Side-chain edits in a minibinder against ribosomal protein uS17

An arginine on one of the target's strands stood out at this site, offering both a positive charge and a long stem for nonpolar side chains to lean on. Around it lay several lysines, some hydrophobic residues and exposed backbone. The target was small ribosomal subunit protein uS17 from Carboxydothermus hydrogenoformans, and the binder was an 87-residue minibinder that faced it with two helices.

Target sequence: MEKKKVQKIKIGRVVSDKMDKTVVVAVEELVSHPLYKKTIRRTKKFKAHDEHNACRTGDIVKIAETRPLSKEKRWRVVEIIERGKVLGEEENLETIEG

Starting binder sequence: HRILNPRERRREIRFLRAVIRFYLRFLRLLRADMRQDIRMIIEFFNEGDYNGSRAVRNIHFANVREFRLVRAYLRLTRARLREVLAQ

Folding the sequences together gives this model.
């Protein structure tokens, strides 16, 4: 009988894209405060595979859990949800509409 | 009114101690994250990835802010425990 894979998904922001086919993605984890009814934030960082080197620092991406591709790389970029602004490309005022 | 009957007092002490253990664990996790942040800030800067360095620096400041908040809550919780124990 064939097993179904359980695929975990995380959404985060790319903070480094300088490694070949690898990006570092920052993901916020929210934990409920047990006493004072506040959310406590913890930002974790994950190495994710970017087969085509498509991600840039600042991008918002969806990453999915995958078979370990190396010692530290257990995630793969499956979608670039939103491009990061500015720093790498947009001196280009003519391309801004509006 | 801060005075508790004996059953309430015992229950409150157990609750406060559990909360303190939770905060201590969470501070340990945040401290590890903050150490990683520092290493990555320096590594990215030394490699010329200034955008990456700055992005992790912003993450680090957010983690430091959370660390300080949790530490403040821990102090408040410990003060309450001392108060209940002294009753």
């Amino acid at each position: 009988m064939e097993k179904k894979k359980v695929q975990k998904i995380k959404i985060g922001r790319v903070v480094s894209d300088k490694m070949d086919k690898t990006v570092v993605v920052a993901v916020e984890e929210l934990v409920s405060h047990p006493l004072y009814k506040k959310t406590i934030r913890r930002t974790k960082k994950f190495k994710a595979h970017d087969e085509h080197n498509a991600c840039r620092t600042g991008d918002i991406v969806k990453i999915a859990e995958t078979r370990p591709l190396s010692k530290e790389k257990r995630w793969r970029v499956v979608e670039i949800i939103e491009r990061g602004k500015v720093l790498g490309e947009e001196e280009n005022l003519e391309t801004i509409e509006g | 009114h801060r005075i508790l009957n004996p059953r309430e007092r015992r229950r409150e002490i157990r609750f406060l101690r559990a909360v303190i253990r939770f905060y201590l664990r969470f501070l340990r996790l945040l401290r590890a994250d903050m150490r990683q942040d520092i290493r990555m800030i320096i590594e990215f800067f030394n490699e010329g990835d200034y955008n990456g360095s700055r992005a992790v620096r912003n993450i680090h400041f957010a983690n430091v802010r959370e660390f300080r908040l949790v530490r403040a809550y821990l102090r408040l919780t410990r003060a309450r425990l001392r108060e209940v124990l002294a009753q």

All structures and binding outcomes described here were predicted by computer, and none was measured. Each design made one edit to the parent sequence, meaning the best sequence up to that point. Edits always refer to binder residues.

1. The E66Q design's predicted affinity rose above that of the parent sequence. On helix 2, glutamate and glutamine both lay against target R41 and hydrogen-bonded to its backbone. Elsewhere, binder F22 gained contact with target I40, while binder Y73 lost contact with target Y36. The edit removed a charge but preserved the local interactions, so the contacts gave no clear reason for the gain. E66Q was carried forward.

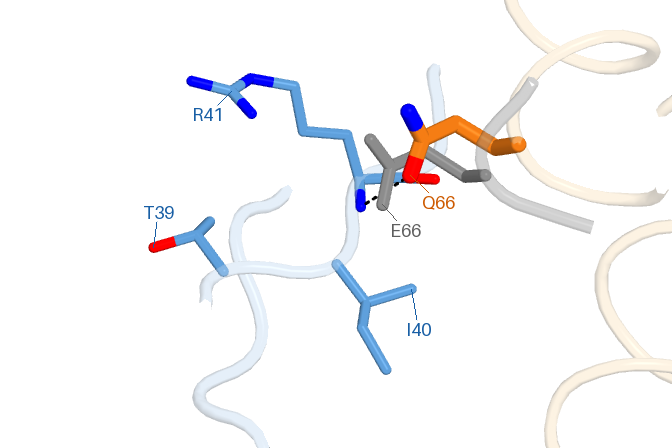
E66Q is shown with the old side chain in gray, the new one in orange, and target T39, I40 and R41 in blue. The close-ups each come from a single predicted structure, whose polar contacts are dashed; the text goes by what most predictions agree on, which may be fewer bonds.

2. The modeled complex suggested that D33Q greatly loosened binding relative to the parent sequence. The aspartate, on helix 1, had formed a salt bridge with target R42, the prominent arginine. With glutamine, the binder could not be placed reliably. Losing the charge pair without gaining anything in return may have contributed, although this did not establish that the position required an acid. D33 stayed.

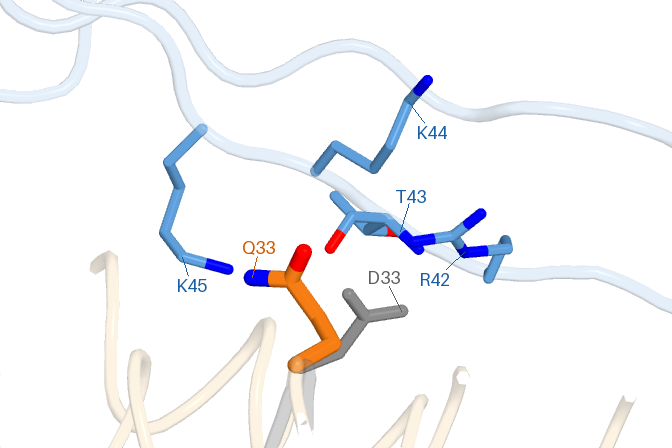
D33Q is laid onto the parent's pose beside target R42, T43, K44 and K45.

3. For E43K, the computed verdict was detrimental. The helix 1 glutamate had only grazed target K47, and the lysine made no lasting contact with the target, though binder Y23 picked up target I40. A positive charge near a target lysine was plausibly less welcome than a negative one, since charges can interact without close packing. The edit was dropped.

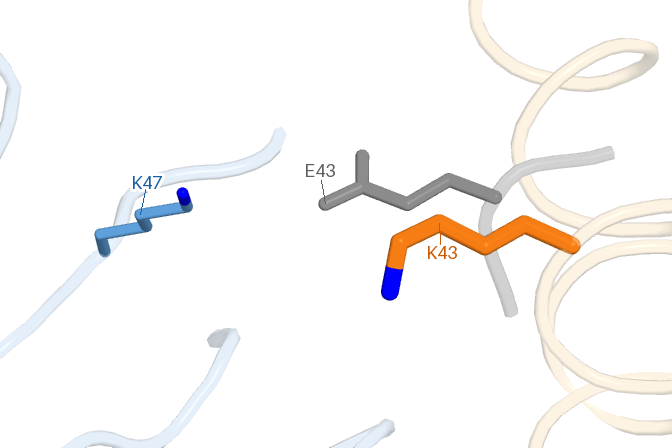
E43K is shown with target K47.

4. With F26Y, the binder was predicted to hold the target far less tightly. From helix 1, the phenylalanine had nestled among target V31, I40, R41 and R42, whereas the tyrosine design yielded no dependable bound structure. Tyrosine adds only a hydroxyl, but that group needs both room and a hydrogen-bond partner, and this patch may have offered neither. F26 was retained.

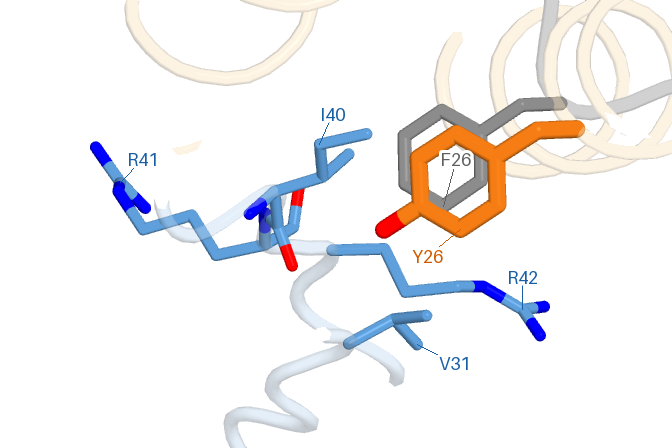
F26Y is shown among target V31, I40, R41 and R42.

5. The V56W design, modeled with the target, was seemingly a much weaker binder. The helix 2 valine had rested against target K45, and no convincing arrangement of the complex emerged with tryptophan. The likeliest inference was that the large indole did not fit a space suited to a small branched side chain. The edit was discarded.

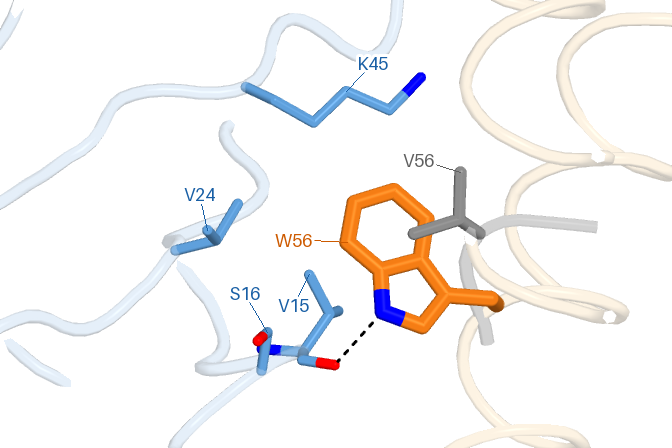
V56W is shown with target V15, S16, V24 and K45.

6. Swapping in Y73L left predicted binding about level with the parent sequence. On helix 2, tyrosine had brushed target H33 and K38, while leucine lightly touched target I40. Neither side chain was closely engaged in these models, which may explain why trading an aromatic ring for an aliphatic group mattered little. Y73 stayed.

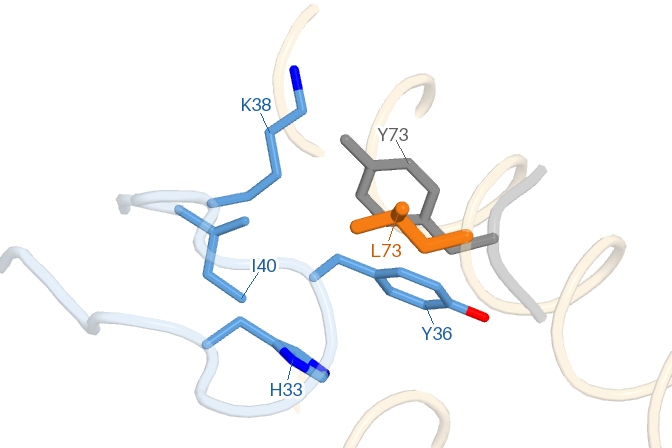
Y73L is shown with target H33, Y36, K38 and I40.

7. The N63E design's expected affinity sank below that of the parent sequence. The helix 2 asparagine had hydrogen-bonded to the backbone of target T43, and the glutamate design's position on the target was uncertain. An amide can both donate and accept hydrogen bonds, whereas a carboxylate can only accept them. That difference, or glutamate's extra length, may have spoiled the match. N63 was kept.

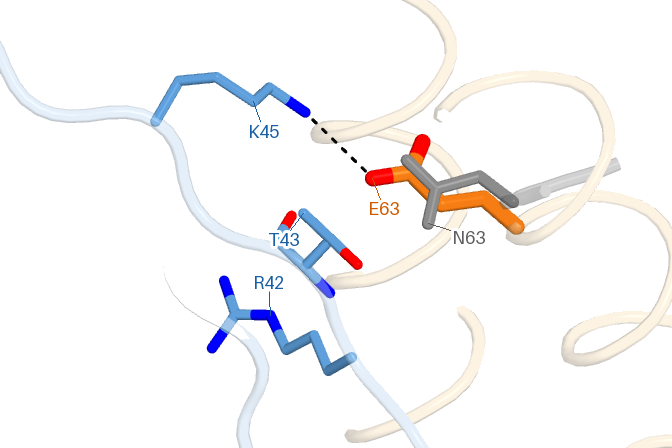
N63E is shown beside target R42, T43 and K45.

8. Modeling suggested that D37E sharply loosened binding. The aspartate on helix 1 had made a salt bridge with target K45, but with glutamate no trustworthy complex was obtained. Because the edit preserved the charge, geometry was the likely cause: one more methylene could have pushed the carboxylate out of position or crowded its neighbors. The edit was set aside.

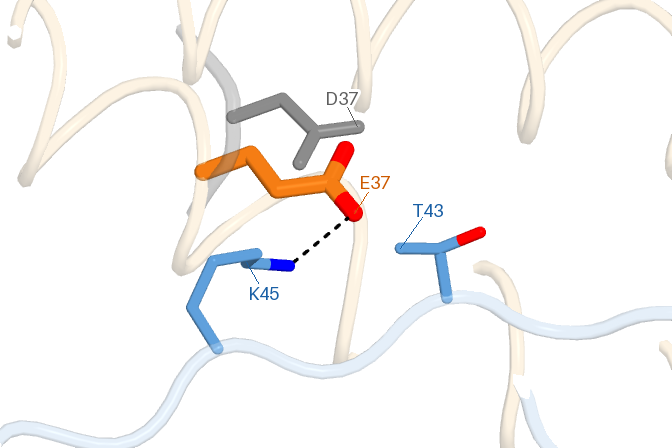
D37E is shown with target T43 and K45.

9. For Y23E, the predicted effect was strongly beneficial. Like the tyrosine before it, the helix 1 glutamate hydrogen-bonded to target H33 and lay against it. The new contacts arose elsewhere: binder V19 met target P34, binder Y73 met target Y36, and binder T77 formed a backbone-mediated hydrogen bond with that same tyrosine. A slimmer, acidic partner for the histidine may have let both helices settle against the adjoining loop, while also suiting a basic target. Y23E joined E66Q in the parent sequence.

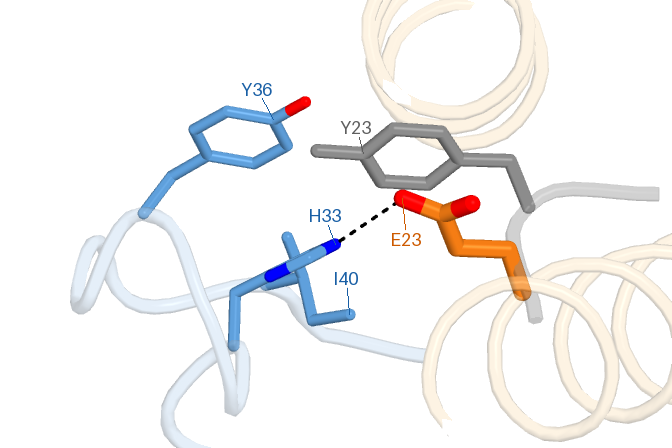
Y23E is shown with target H33, Y36 and I40.

10. With R80K, the modeled binder appeared to bind about as tightly as before. The helix 2 arginine had no persistent partner on the target, and lysine only skimmed target L35 and Y36. Exchanging one flexible, positive side chain for another at the rim presumably altered little. R80 remained.

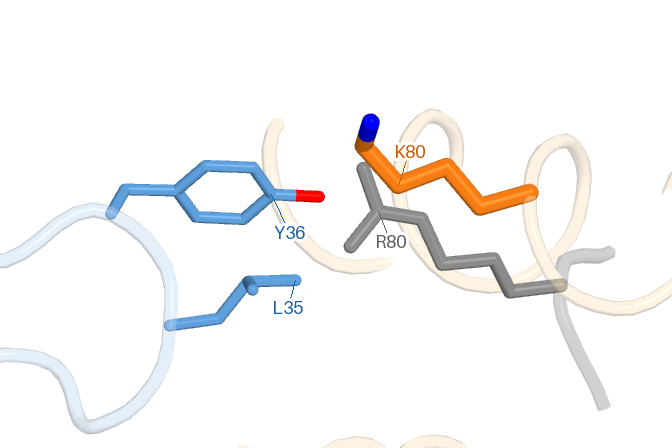
R80K is shown near target L35 and Y36.

11. The M40I design, modeled in the complex, seemed no different as a binder. Methionine had stretched from helix 1 to target V24 and K45, while the shorter, branched isoleucine reached only K45. The contact with V24 was apparently dispensable, at least while a nonpolar side chain still lay along the lysine. The edit was not adopted.

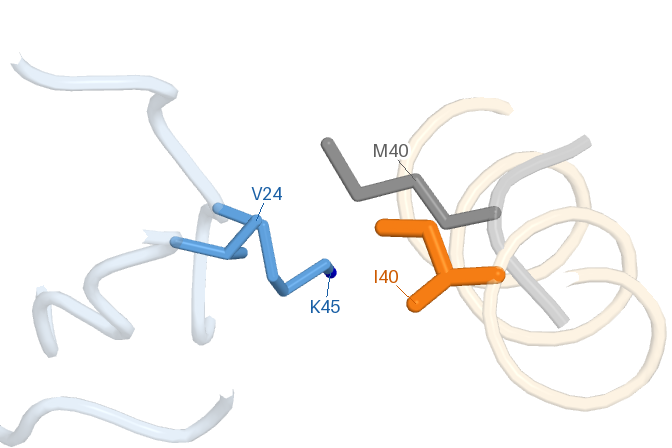
M40I is shown with target V24 and K45.

12. Swapping in A55W gave a binder expected to perform much like the parent sequence. The helix 2 alanine had touched target V15, and tryptophan kept that contact while extending to target R13 and T57. There was evidently room for a large ring, but covering more surface brought no computed advantage. A55 stayed.

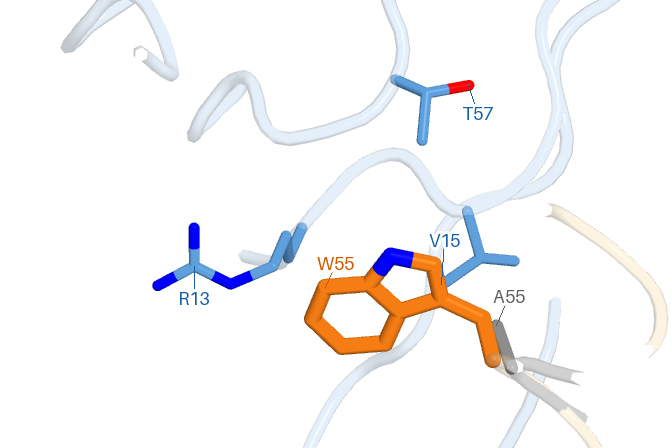
A55W is shown with target R13, V15 and T57.

13. The F44L design's computed affinity climbed above that of the parent sequence. Late in helix 1, phenylalanine had pressed against target S16 and V24, whereas leucine touched only S16. A smaller side chain may have sat more comfortably there, but the contacts alone did not explain the improvement. F44L was carried forward with Y23E and E66Q.

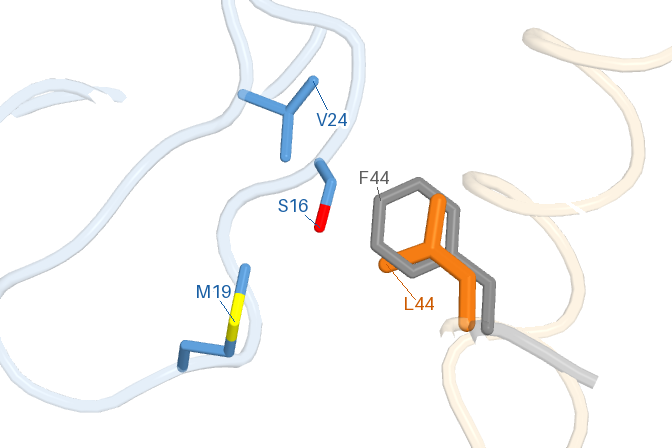
F44L is shown with target S16, M19 and V24.

14. The modeled complex suggested that Q66E, which restored the starting residue, left binding essentially unchanged. Glutamate kept both the packing and the backbone hydrogen bond with target R41 and also touched target I40, while binder Y73 reached target K38. Glutamine's earlier advantage therefore did not recur alongside Y23E and F44L, suggesting that it depended on the surrounding sequence. Q66 remained.

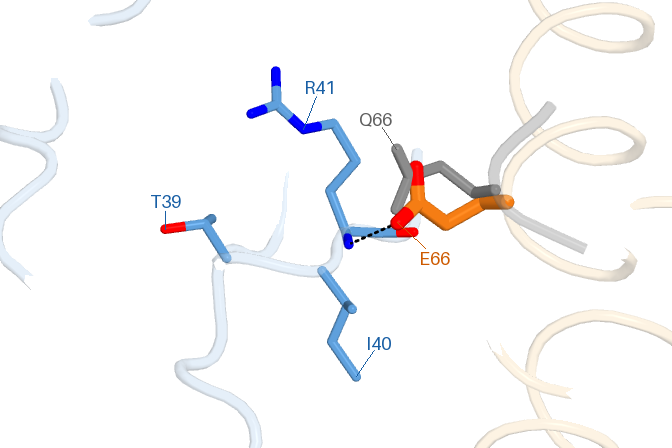
Q66E is shown beside target T39, I40 and R41.

15. With Y73W, the binder was predicted to hold the target about equally well. In this parent sequence, tyrosine lay against target H33, Y36 and I40, and tryptophan added target K38. Binder F22 also gained target H33, but binder D33 lost its packing against target R42. These changes may have offset each other, or the position may simply have been permissive, as the leucine design also suggested. Y73 was retained.

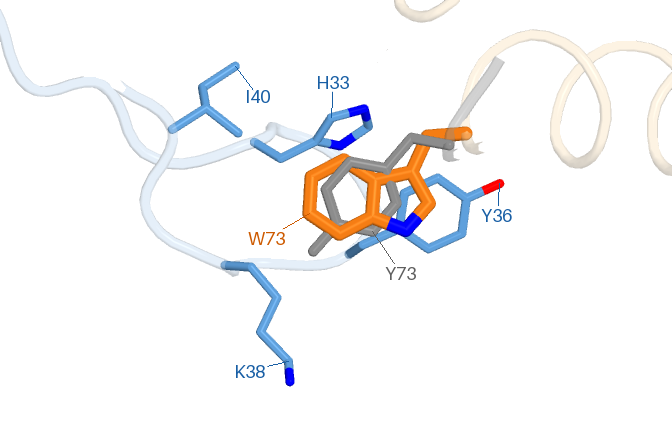
Y73W is shown among target H33, Y36, K38 and I40.

16. Swapping in D33Y left modeled binding comparable to that of the parent sequence. Aspartate had leaned on target R42, formed a salt bridge with it, and shared a backbone-mediated hydrogen bond with target K45. Tyrosine instead hydrogen-bonded to target E29 and spread across target R42, T43 and K44. These contacts plausibly made up for the lost salt bridge in a way that glutamine could not, although the two edits were made in different parent sequences. D33 stayed.

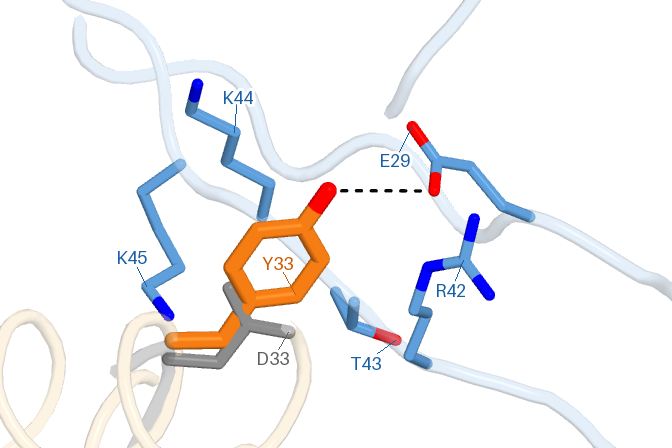
D33Y is shown with target E29, R42, T43, K44 and K45.

The best design overall came from design 13 and carried Y23E, F44L and E66Q. It was predicted to bind far better than the starting design, and its interface was modeled with confidence.

Final binder sequence: HRILNPRERRREIRFLRAVIRFELRFLRLLRADMRQDIRMIIELFNEGDYNGSRAVRNIHFANVRQFRLVRAYLRLTRARLREVLAQ

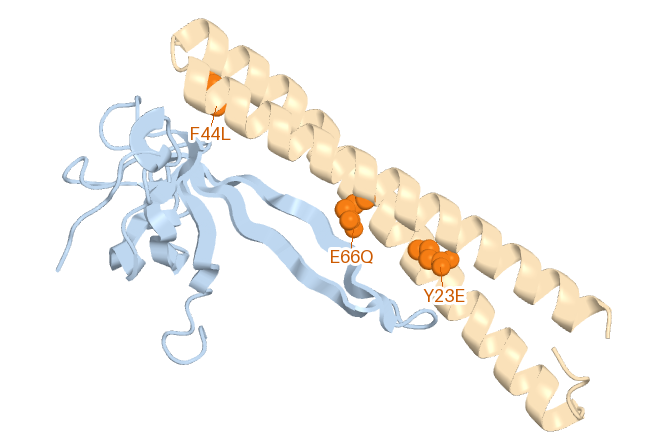
The whole final complex is shown with the target in pale blue, the binder in pale orange, and side chains that differ from the start as orange spheres.

Against this target, the predictions favored nonpolar packing supported by well-placed acids. Binder F15, V19, F22 and F26 covered the patch formed by target V31, P34, L35 and I40, while binder L29 and L30 lay along target R42. Position 23 did much better with glutamate than tyrosine opposite target H33, and position 44 preferred leucine to phenylalanine. Binder D33, D37 and E43 paired with target R42, K45 and K47, respectively, although a tyrosine with contacts of its own served about as well at position 33.

On helix 2, the models favored side chains that hydrogen-bonded to the target's strand backbone: asparagine at binder position 63, and glutamine or, in the final setting, glutamate at 66. Binder positions 40, 55, 73 and 80 tolerated the replacements tried without benefiting from them. The changes to avoid, according to the predictions, were a ring hydroxyl at 26, glutamine at 33, a longer acid at 37, a positive charge at 43, a bulky ring at 56 and glutamate at 63.